# A nanobody against a cyclic diguanosine monophosphate-binding protein

The target was a cyclic diguanosine monophosphate-binding protein from Pseudomonadota.

Target sequence: MPTERRHFVRVAFDAPAFLATPSALIEVEVVDLSFKGALVRIASPSALRVGMHTQLSITLAVMEVGIIMTTEVAHIDGNQVGLLCRSIDLDSMTHLRRLIELQLNDPALLDREFKALVSV

Starting nanobody, numbered sequentially along the chain: QVQLQESGGGLVQAGGSLRLSCAASGTSIRNYVMGWYRQAPGKERELVAGISRRGSTIYADSVKSRFTISRDNAKNTVYLQMNSLKPEDTAVYYCAASRRYSADDMYWGQGTQVTVSS

Co-folded model of the target and the binder:
Amino acid sequence: MPTERRHFVRVAFDAPAFLATPSALIEVEVVDLSFKGALVRIASPSALRVGMHTQLSITLAVMEVGIIMTTEVAHIDGNQVGLLCRSIDLDSMTHLRRLIELQLNDPALLDREFKALVSV
Amino acid sequence: QVQLQESGGGLVQAGGSLRLSCAASGTSIRNYVMGWYRQAPGKERELVAGISRRGSTIYADSVKSRFTISRDNAKNTVYLQMNSLKPEDTAVYYCAASRRYSADDMYWGQGTQVTVSS
Repeated sequence: MPTERRHFVRVAFDAPAFLATPSALIEVEVVDLSFKGALVRIASPSALRVGMHTQLSITLAVMEVGIIMTTEVAHIDGNQVGLLCRSIDLDSMTHLRRLIELQLNDPALLDREFKALVSV
Repeated sequence: QVQLQESGGGLVQAGGSLRLSCAASGTSIRNYVMGWYRQAPGKERELVAGISRRGSTIYADSVKSRFTISRDNAKNTVYLQMNSLKPEDTAVYYCAASRRYSADDMYWGQGTQVTVSS
């Protein structure tokens, strides 16, 4: 059921993000983001394995802040990879809380601000 | 074929600073995620810092606030500014590059030794 939708940001825009492992740096597209983890899209996830420890970095240029999570690969389904949050520092947690609050209170503003971040 | 050449390593006293450079050839790095890894004797290689094509960065907890990664696509070069160096930062530092959205292709430099004396 969709009760978890109130506790995550459904990312309707591209935010600059990458996923790092001991042997790979992968640019990713963030689909969903929450305190429990993230859903990301990766065109070629073949070097990833369920249980692998990774680190996710997301840049929120409109807020000029970042979110950094230590993560574990929880599932891989085609080009979508579910990442479980193992830890998140206080600054990142504060930024994520603010992002979720914006989505709950003013989702049109959030969507517009993040679409501006993708301009090349 | 991408080739990466590190420079700027050396011996420095604790508390000091070094700036590593990674010059790329064979392709433009603008389409690559770039990073620095390090390997100390007897330890596995670990991420130090990474930088996406669009400039977002990631740092290992042990180097946060002390190290800064940057890229200059016009010079085809990636930098690692290392401040407040500690003996535990002693390692061979490797520049790394990977293509967008691919975990399969990772290019590595030859490495540069950084030694921090107490």

All structures and binding effects described here were predicted by computation, and none was measured in an experiment.

## CDR2 and CDR3 against the target's strands

Round 1 made the change Arg54→Tyr in the binder's CDR2 loop, where the arginine rested against target Pro16. Predicted affinity increased over the starting design, and the variant became the reference, the design on which the next changes were made and judged. The tyrosine touched both Pro16 and Thr59 of the target, so its flat ring probably suited this patch better than a flexible, charged chain. Elsewhere, binder Arg100 traded its packing on target Glu27 for a hydrogen bond between their backbones.

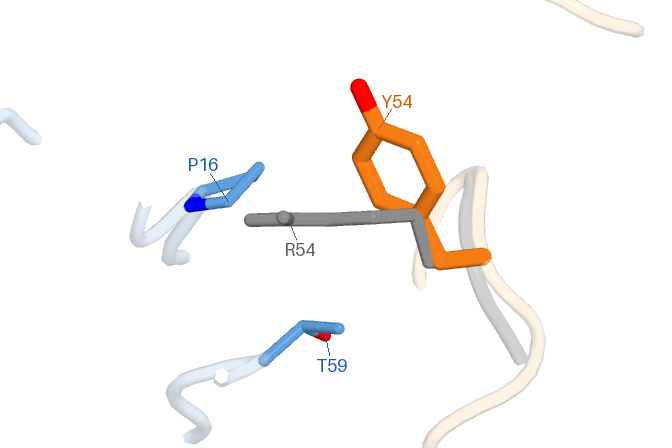
Arg54→Tyr, with the old binder laid onto the new pose, showing the old side chain in gray, the new one in orange and target Pro16 and Thr59 in blue. Dashes in these pictures mark polar contacts in a single prediction; the text goes by what most predictions agree on, which may be fewer bonds.

Round 2 tried Ser98→Asn in CDR3. The serine lay against target Leu25 and hydrogen-bonded to its backbone. Computed binding went up, and Asn98 joined the reference. The asparagine kept the bond without the packing. Its longer amide may have reached the strand with better geometry, though the contacts alone did not explain the gain.

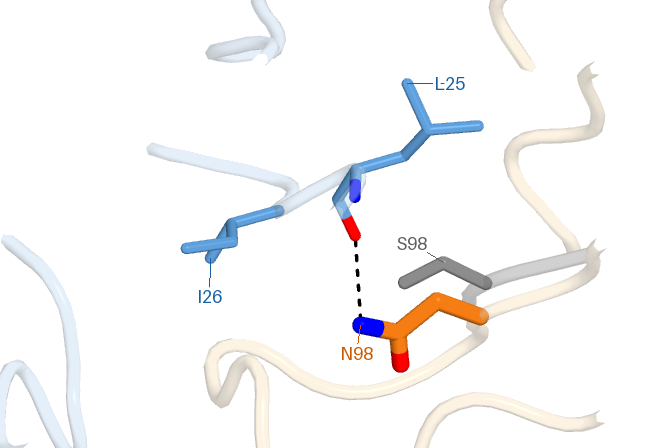
Ser98→Asn beside target Leu25 and Ile26.

Round 3 combined Gly50→Arg/Ile51→Val/Ile58→Tyr in CDR2. Gly50 grazed target Phe18 and Leu25, and Ile51 grazed Phe18, while Ile58 sat against target Phe18, Ala20, Gln55, Ser57 and Ile68. The variant came out far behind in the prediction and could not be placed reliably on the target. Larger side chains at 50 or 58 may have crowded the strand surface, but no single change could be blamed.

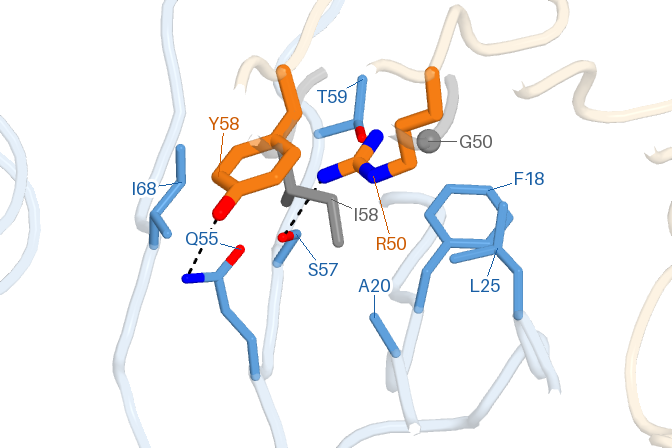
Ile58→Tyr and Gly50→Arg among target residues including Phe18, Ala20, Leu25 and Ile68.

Round 4 restored the original residue with Tyr54→Arg, removing a ring that, in this reference, leaned on target Pro16. The modelled interaction got much weaker. Although the arginine formed a salt bridge with target Asp14, its neighbors lost contacts: binder Ser56 with target Ser57, binder Ile58 with target Ala20, and binder Tyr59 with target Gln55. Reaching the charge may have pulled CDR2 out of position, and Tyr54 stayed.

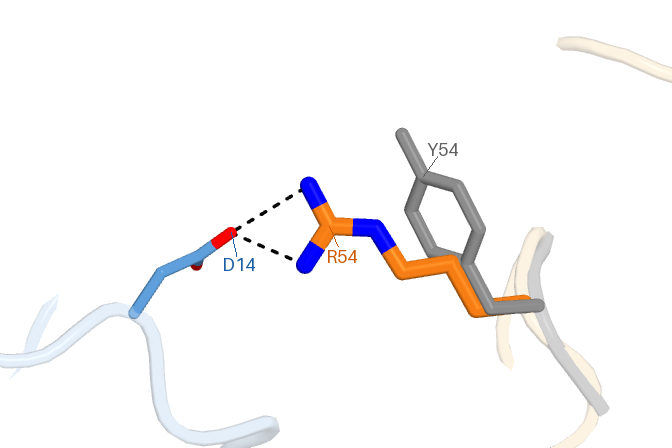
Tyr54→Arg near target Asp14, with the old binder laid onto the new pose.

Round 5 tested Asn98→Trp, replacing the residue that hydrogen-bonded to the backbone of target Leu25. Predicted affinity decreased sharply, and no trustworthy binding arrangement emerged. Serine and asparagine had both made that bond, which suggested that the site had room for a small polar group but not for a bulky indole.

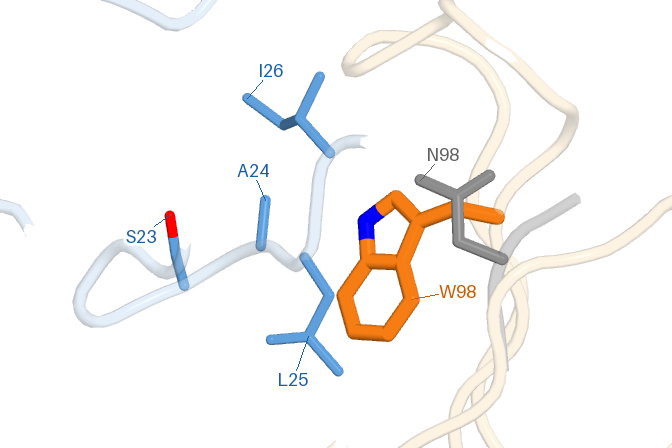
Asn98→Trp beside target Ser23, Ala24, Leu25 and Ile26.

Round 6 introduced Gly50→Asn/Arg53→Tyr/Thr57→Val in CDR2. Arg53 lay along target Glu27 and formed a salt bridge with it. Gly50 only brushed target Phe18 and Leu25, as Thr57 did target Ile68. Computed binding went down steeply, leaving the binder's position uncertain. Removing the charge pair or adding a side chain at 50 could have contributed, but the three changes were not separated.

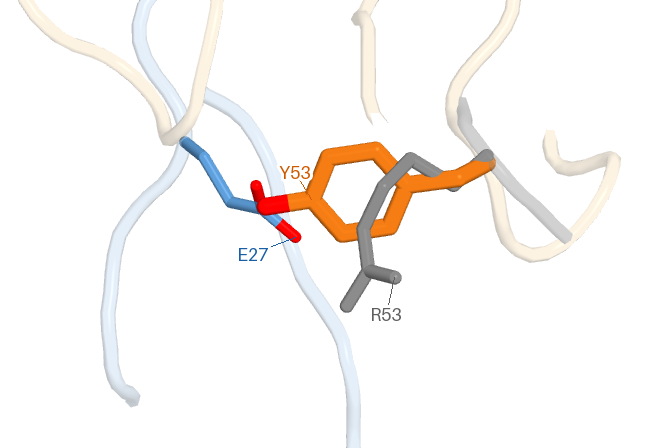
Arg53→Tyr near target Glu27, with the variant laid onto the earlier design's pose.

## The loops around target Glu27 and Phe18

Round 7 made Tyr101→Asp in CDR3. The tyrosine covered target Glu27, Val28 and Ala43, and its backbone hydrogen-bonded to that of target Ser44. The prediction came out about level, so the reference kept tyrosine. Aspartate touched Ala43 and bonded to its backbone instead. Either this made up for the lost contacts, or the ring had contributed little.

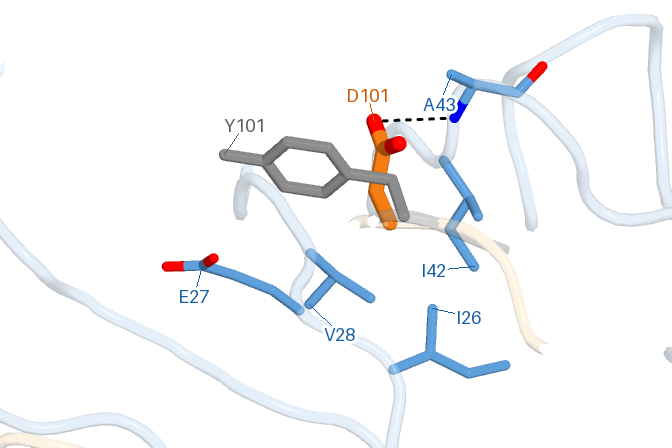
Tyr101→Asp with target residues including Glu27, Val28 and Ala43.

Round 8 moved to CDR1 with Val33→Ile, at a position nestled against target Phe18, Leu25 and Glu27. Predicted affinity was essentially unchanged, and valine remained. Isoleucine met the same residues, so its extra carbon apparently fitted without adding anything useful.

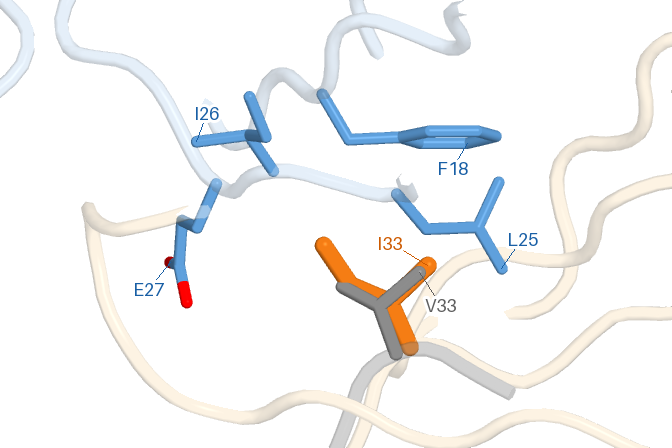
Val33→Ile against target Phe18, Leu25, Ile26 and Glu27.

Round 9 joined changes in CDR2 and CDR3, Ser52→Thr/Ser56→Arg/Asp104→Gln. Ser52 touched target Phe18, Ser56 hydrogen-bonded to target Ser57 and Thr59, and Asp104 to target Ser46. The modelled interaction became far weaker, with no dependable placement of the binder. A long arginine in place of a closely bonded serine was a plausible cause, though it was never tested alone.

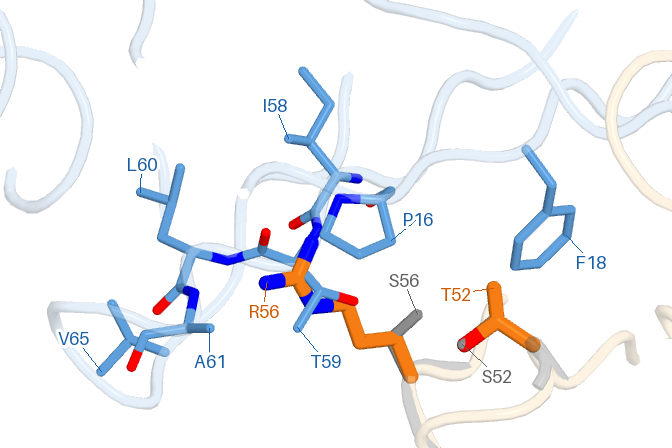
Ser56→Arg and Ser52→Thr near target Pro16, Phe18 and Thr59, with the variant laid onto the earlier design's pose.

Round 10 changed the same two loops with Ser52→Asn/Arg100→Gly/Tyr101→Gly. Ser52 rested on target Phe18, and Arg100 by now only skimmed target Ile26 and Glu27. Tyr101 covered target Glu27, Val28 and Ala43 and shared a backbone bond with Ser44. This variant came out ahead in the prediction, and all three changes entered the reference.

Asn52 kept the Phe18 contact and added a hydrogen bond to target Thr59. Gly100 bonded through its backbone to target Glu27, while Gly101 preserved the bond to Ser44. Some contacts disappeared, including the salt bridge from binder Arg53 to Glu27. Glycine allows backbone angles that other residues resist, which may have let CDR3 settle against the target, but the gain belonged to the set as a whole.

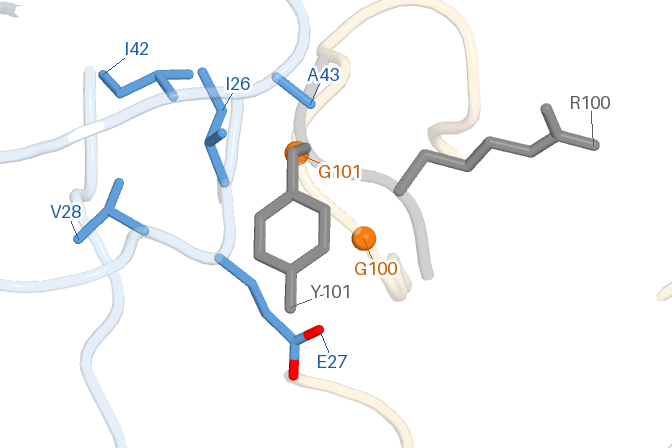
Tyr101→Gly and Arg100→Gly beside target residues including Ile26, Glu27, Val28 and Ala43.

## The edge of CDR1 and the face of CDR2

Round 11 tried Ser28→Thr in CDR1, where the serine had no lasting contact with the target. Computed binding held steady, and the change was not kept. Threonine made no lasting contact either, which probably explained the indifference, although binder Tyr54 lost touch with target Thr59.

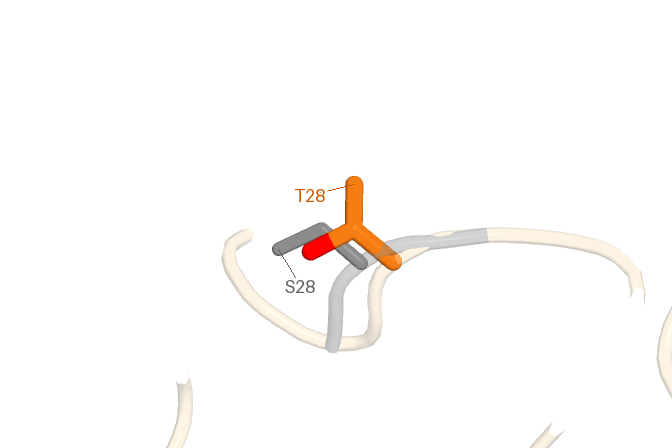
Ser28→Thr, with no target residue close enough to be drawn.

Round 12 combined Ile51→Leu/Ile58→Tyr/Ser102→Gln. In CDR2, Ile51 grazed target Phe18, and Ile58 pressed against target Phe18, Ala20, Gln55 and Ile68. In CDR3, Ser102 lightly touched target Ile26 and Ser44. Predicted affinity decreased greatly, and the complex could not be modelled with confidence. Tyr58 had now appeared in two large losses, hinting that the ring did not fit, but other changes had accompanied it both times.

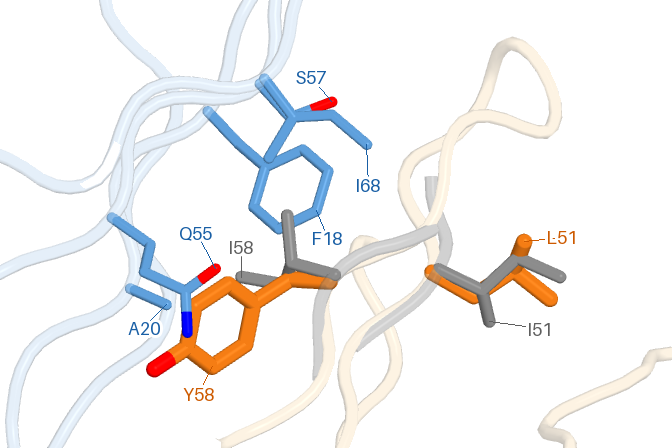
Ile58→Tyr and Ile51→Leu near target Phe18, Ala20, Gln55 and Ile68, with the variant laid onto the earlier design's pose.

## CDR3 along target Leu25 and Glu27

Round 13 made Gly100→Tyr, where the glycine's backbone hydrogen-bonded to target Glu27. The modelled interaction got weaker. Tyrosine hardly reached Glu27, and binder Ile58 lost its contact with target Ile68. The large side chain may have kept the loop from approaching closely enough to bond.

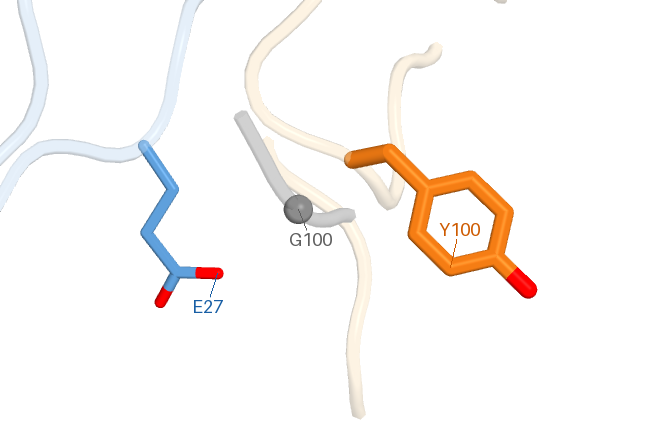
Gly100→Tyr beside target Glu27.

Round 14 replaced the same Glu27-bonded glycine through Gly100→Phe. Computed binding went down, so glycine stayed. Phenylalanine retained the bond between the two backbones but lost glycine's other hydrogen bonding to Glu27. Since both rings were disfavored, bulk or reduced backbone freedom seemed a likelier cause than tyrosine's hydroxyl.

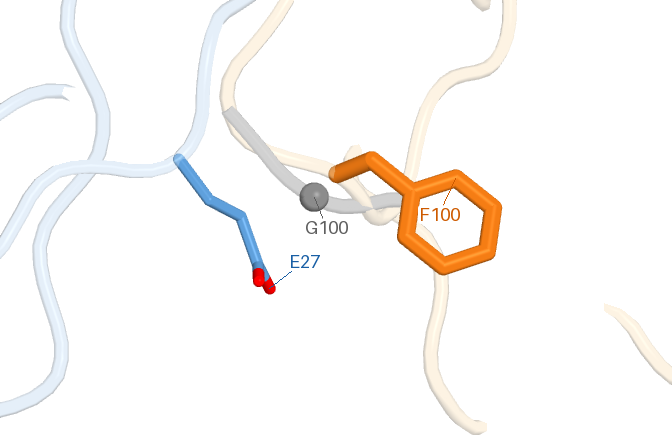
Gly100→Phe beside target Glu27.

Round 15 tested Ala96→Arg at the base of CDR3, where alanine made only glancing contact with target Leu25. The variant finished far behind in the prediction, without a credible docked position. Arginine was probably too large or too polar for that spot: a residue with little contact does not necessarily have free space around it.

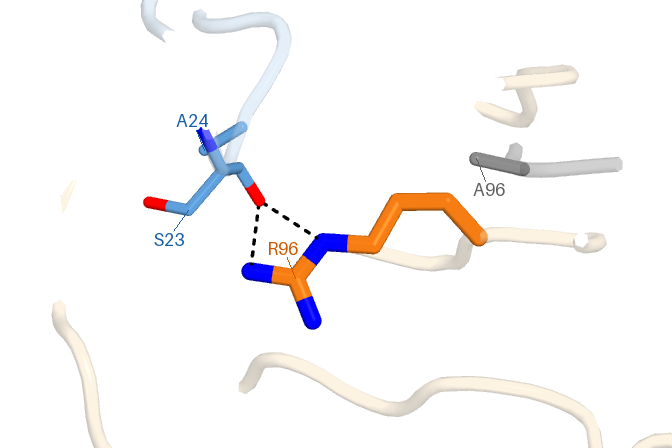
Ala96→Arg near target Ser23 and Ala24.

## Hydrogen bonds to target Gln55, Thr59 and Ser44

Round 16 introduced Tyr59→Gln in CDR2, at a residue whose backbone hydrogen-bonded to target Gln55. Predicted affinity stayed about the same, and the reference kept tyrosine. Glutamine made the same bond, presumably because a main-chain contact here depended little on the side chain.

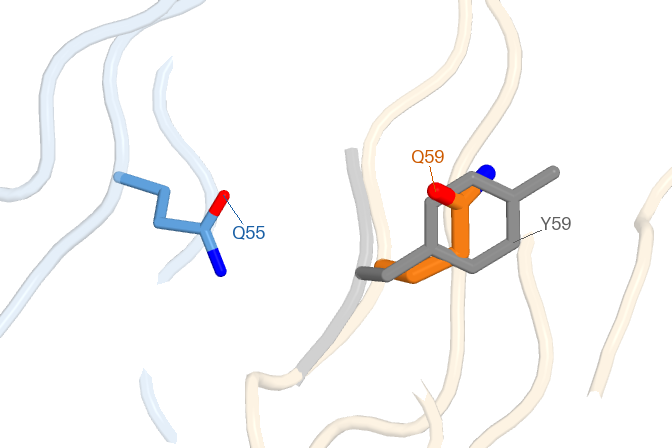
Tyr59→Gln beside target Gln55.

Round 17 made Asn52→Ala, removing a CDR2 amide that touched target Phe18 and bonded to target Thr59. The modelled interaction was about as strong as before, and Asn52 remained. Alanine kept only the Phe18 contact, but binder Arg53 regained its salt bridge to target Glu27, and binder Ser56 switched its bond from target Thr59 to Ser57. Asparagine thus seemed dispensable, pointing indirectly to the glycines as the source of the gain in round 10.

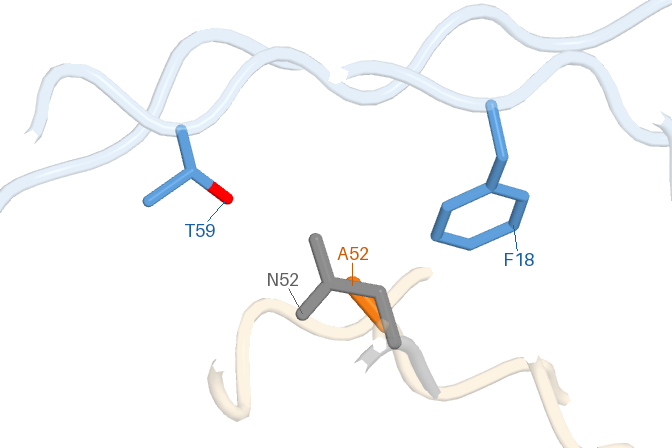
Asn52→Ala with target Phe18 and Thr59.

Round 18 tried Gly101→Ile in CDR3, where glycine shared a backbone hydrogen bond with target Ser44. Computed binding went down by a large margin. Isoleucine lost that bond and merely brushed the target. Binder Gly100 lost some of its bonding to target Glu27, and binder Asn52 and Tyr54 let go of target Thr59, although the Arg53 salt bridge returned. Tyrosine and aspartate had been tolerated at 101 in an earlier reference, so isoleucine's branching next to the backbone was a likelier problem than size alone.

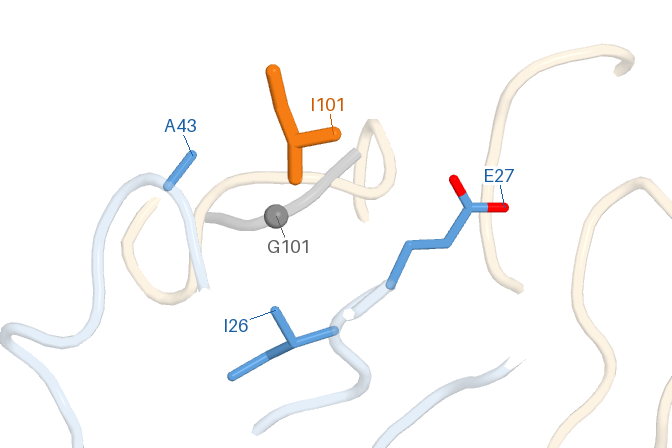
Gly101→Ile near target Ile26, Glu27 and Ala43.

## The interface as a whole

The best design was the reference from round 10, carrying Ser52→Asn/Arg54→Tyr/Ser98→Asn/Arg100→Gly/Tyr101→Gly. It came out far ahead of the start in the prediction, with a confidently modelled interface.

Final nanobody: QVQLQESGGGLVQAGGSLRLSCAASGTSIRNYVMGWYRQAPGKERELVAGINRYGSTIYADSVKSRFTISRDNAKNTVYLQMNSLKPEDTAVYYCAANRGGSADDMYWGQGTQVTVSS

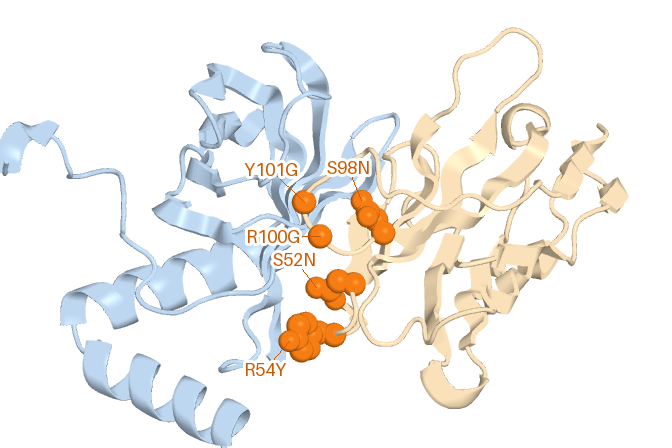
The whole final complex, with the target in pale blue, the binder in pale orange and the side chains that differ from the start as orange spheres.

The predictions favored a binder that covered target Phe18, Ala20 and Leu25 with aliphatic side chains: valine or isoleucine at 33, along with Leu47 and Ile58. Binder Tyr37, Met106 and Trp108 lined the target's stretch from Thr21 to Leu25, though these, like Leu47, were never varied. In CDR2, tyrosine was preferred to arginine at 54, beside target Pro16. Position 52 accepted asparagine or alanine, Ser56 supplied a hydrogen bond, and 59 bonded through its backbone as either tyrosine or glutamine.

In CDR3, the predictions favored close hydrogen bonding to the target's backbone, with asparagine at 98 and glycines at 100 and 101 reaching target Leu25, Glu27 and Ser44. They argued against arginine at 96, tryptophan at 98, aromatic rings at 100 and isoleucine at 101. Less certainly, because the evidence came only from combined changes, they also favored keeping 50 and 56 small and avoiding tyrosine at 58.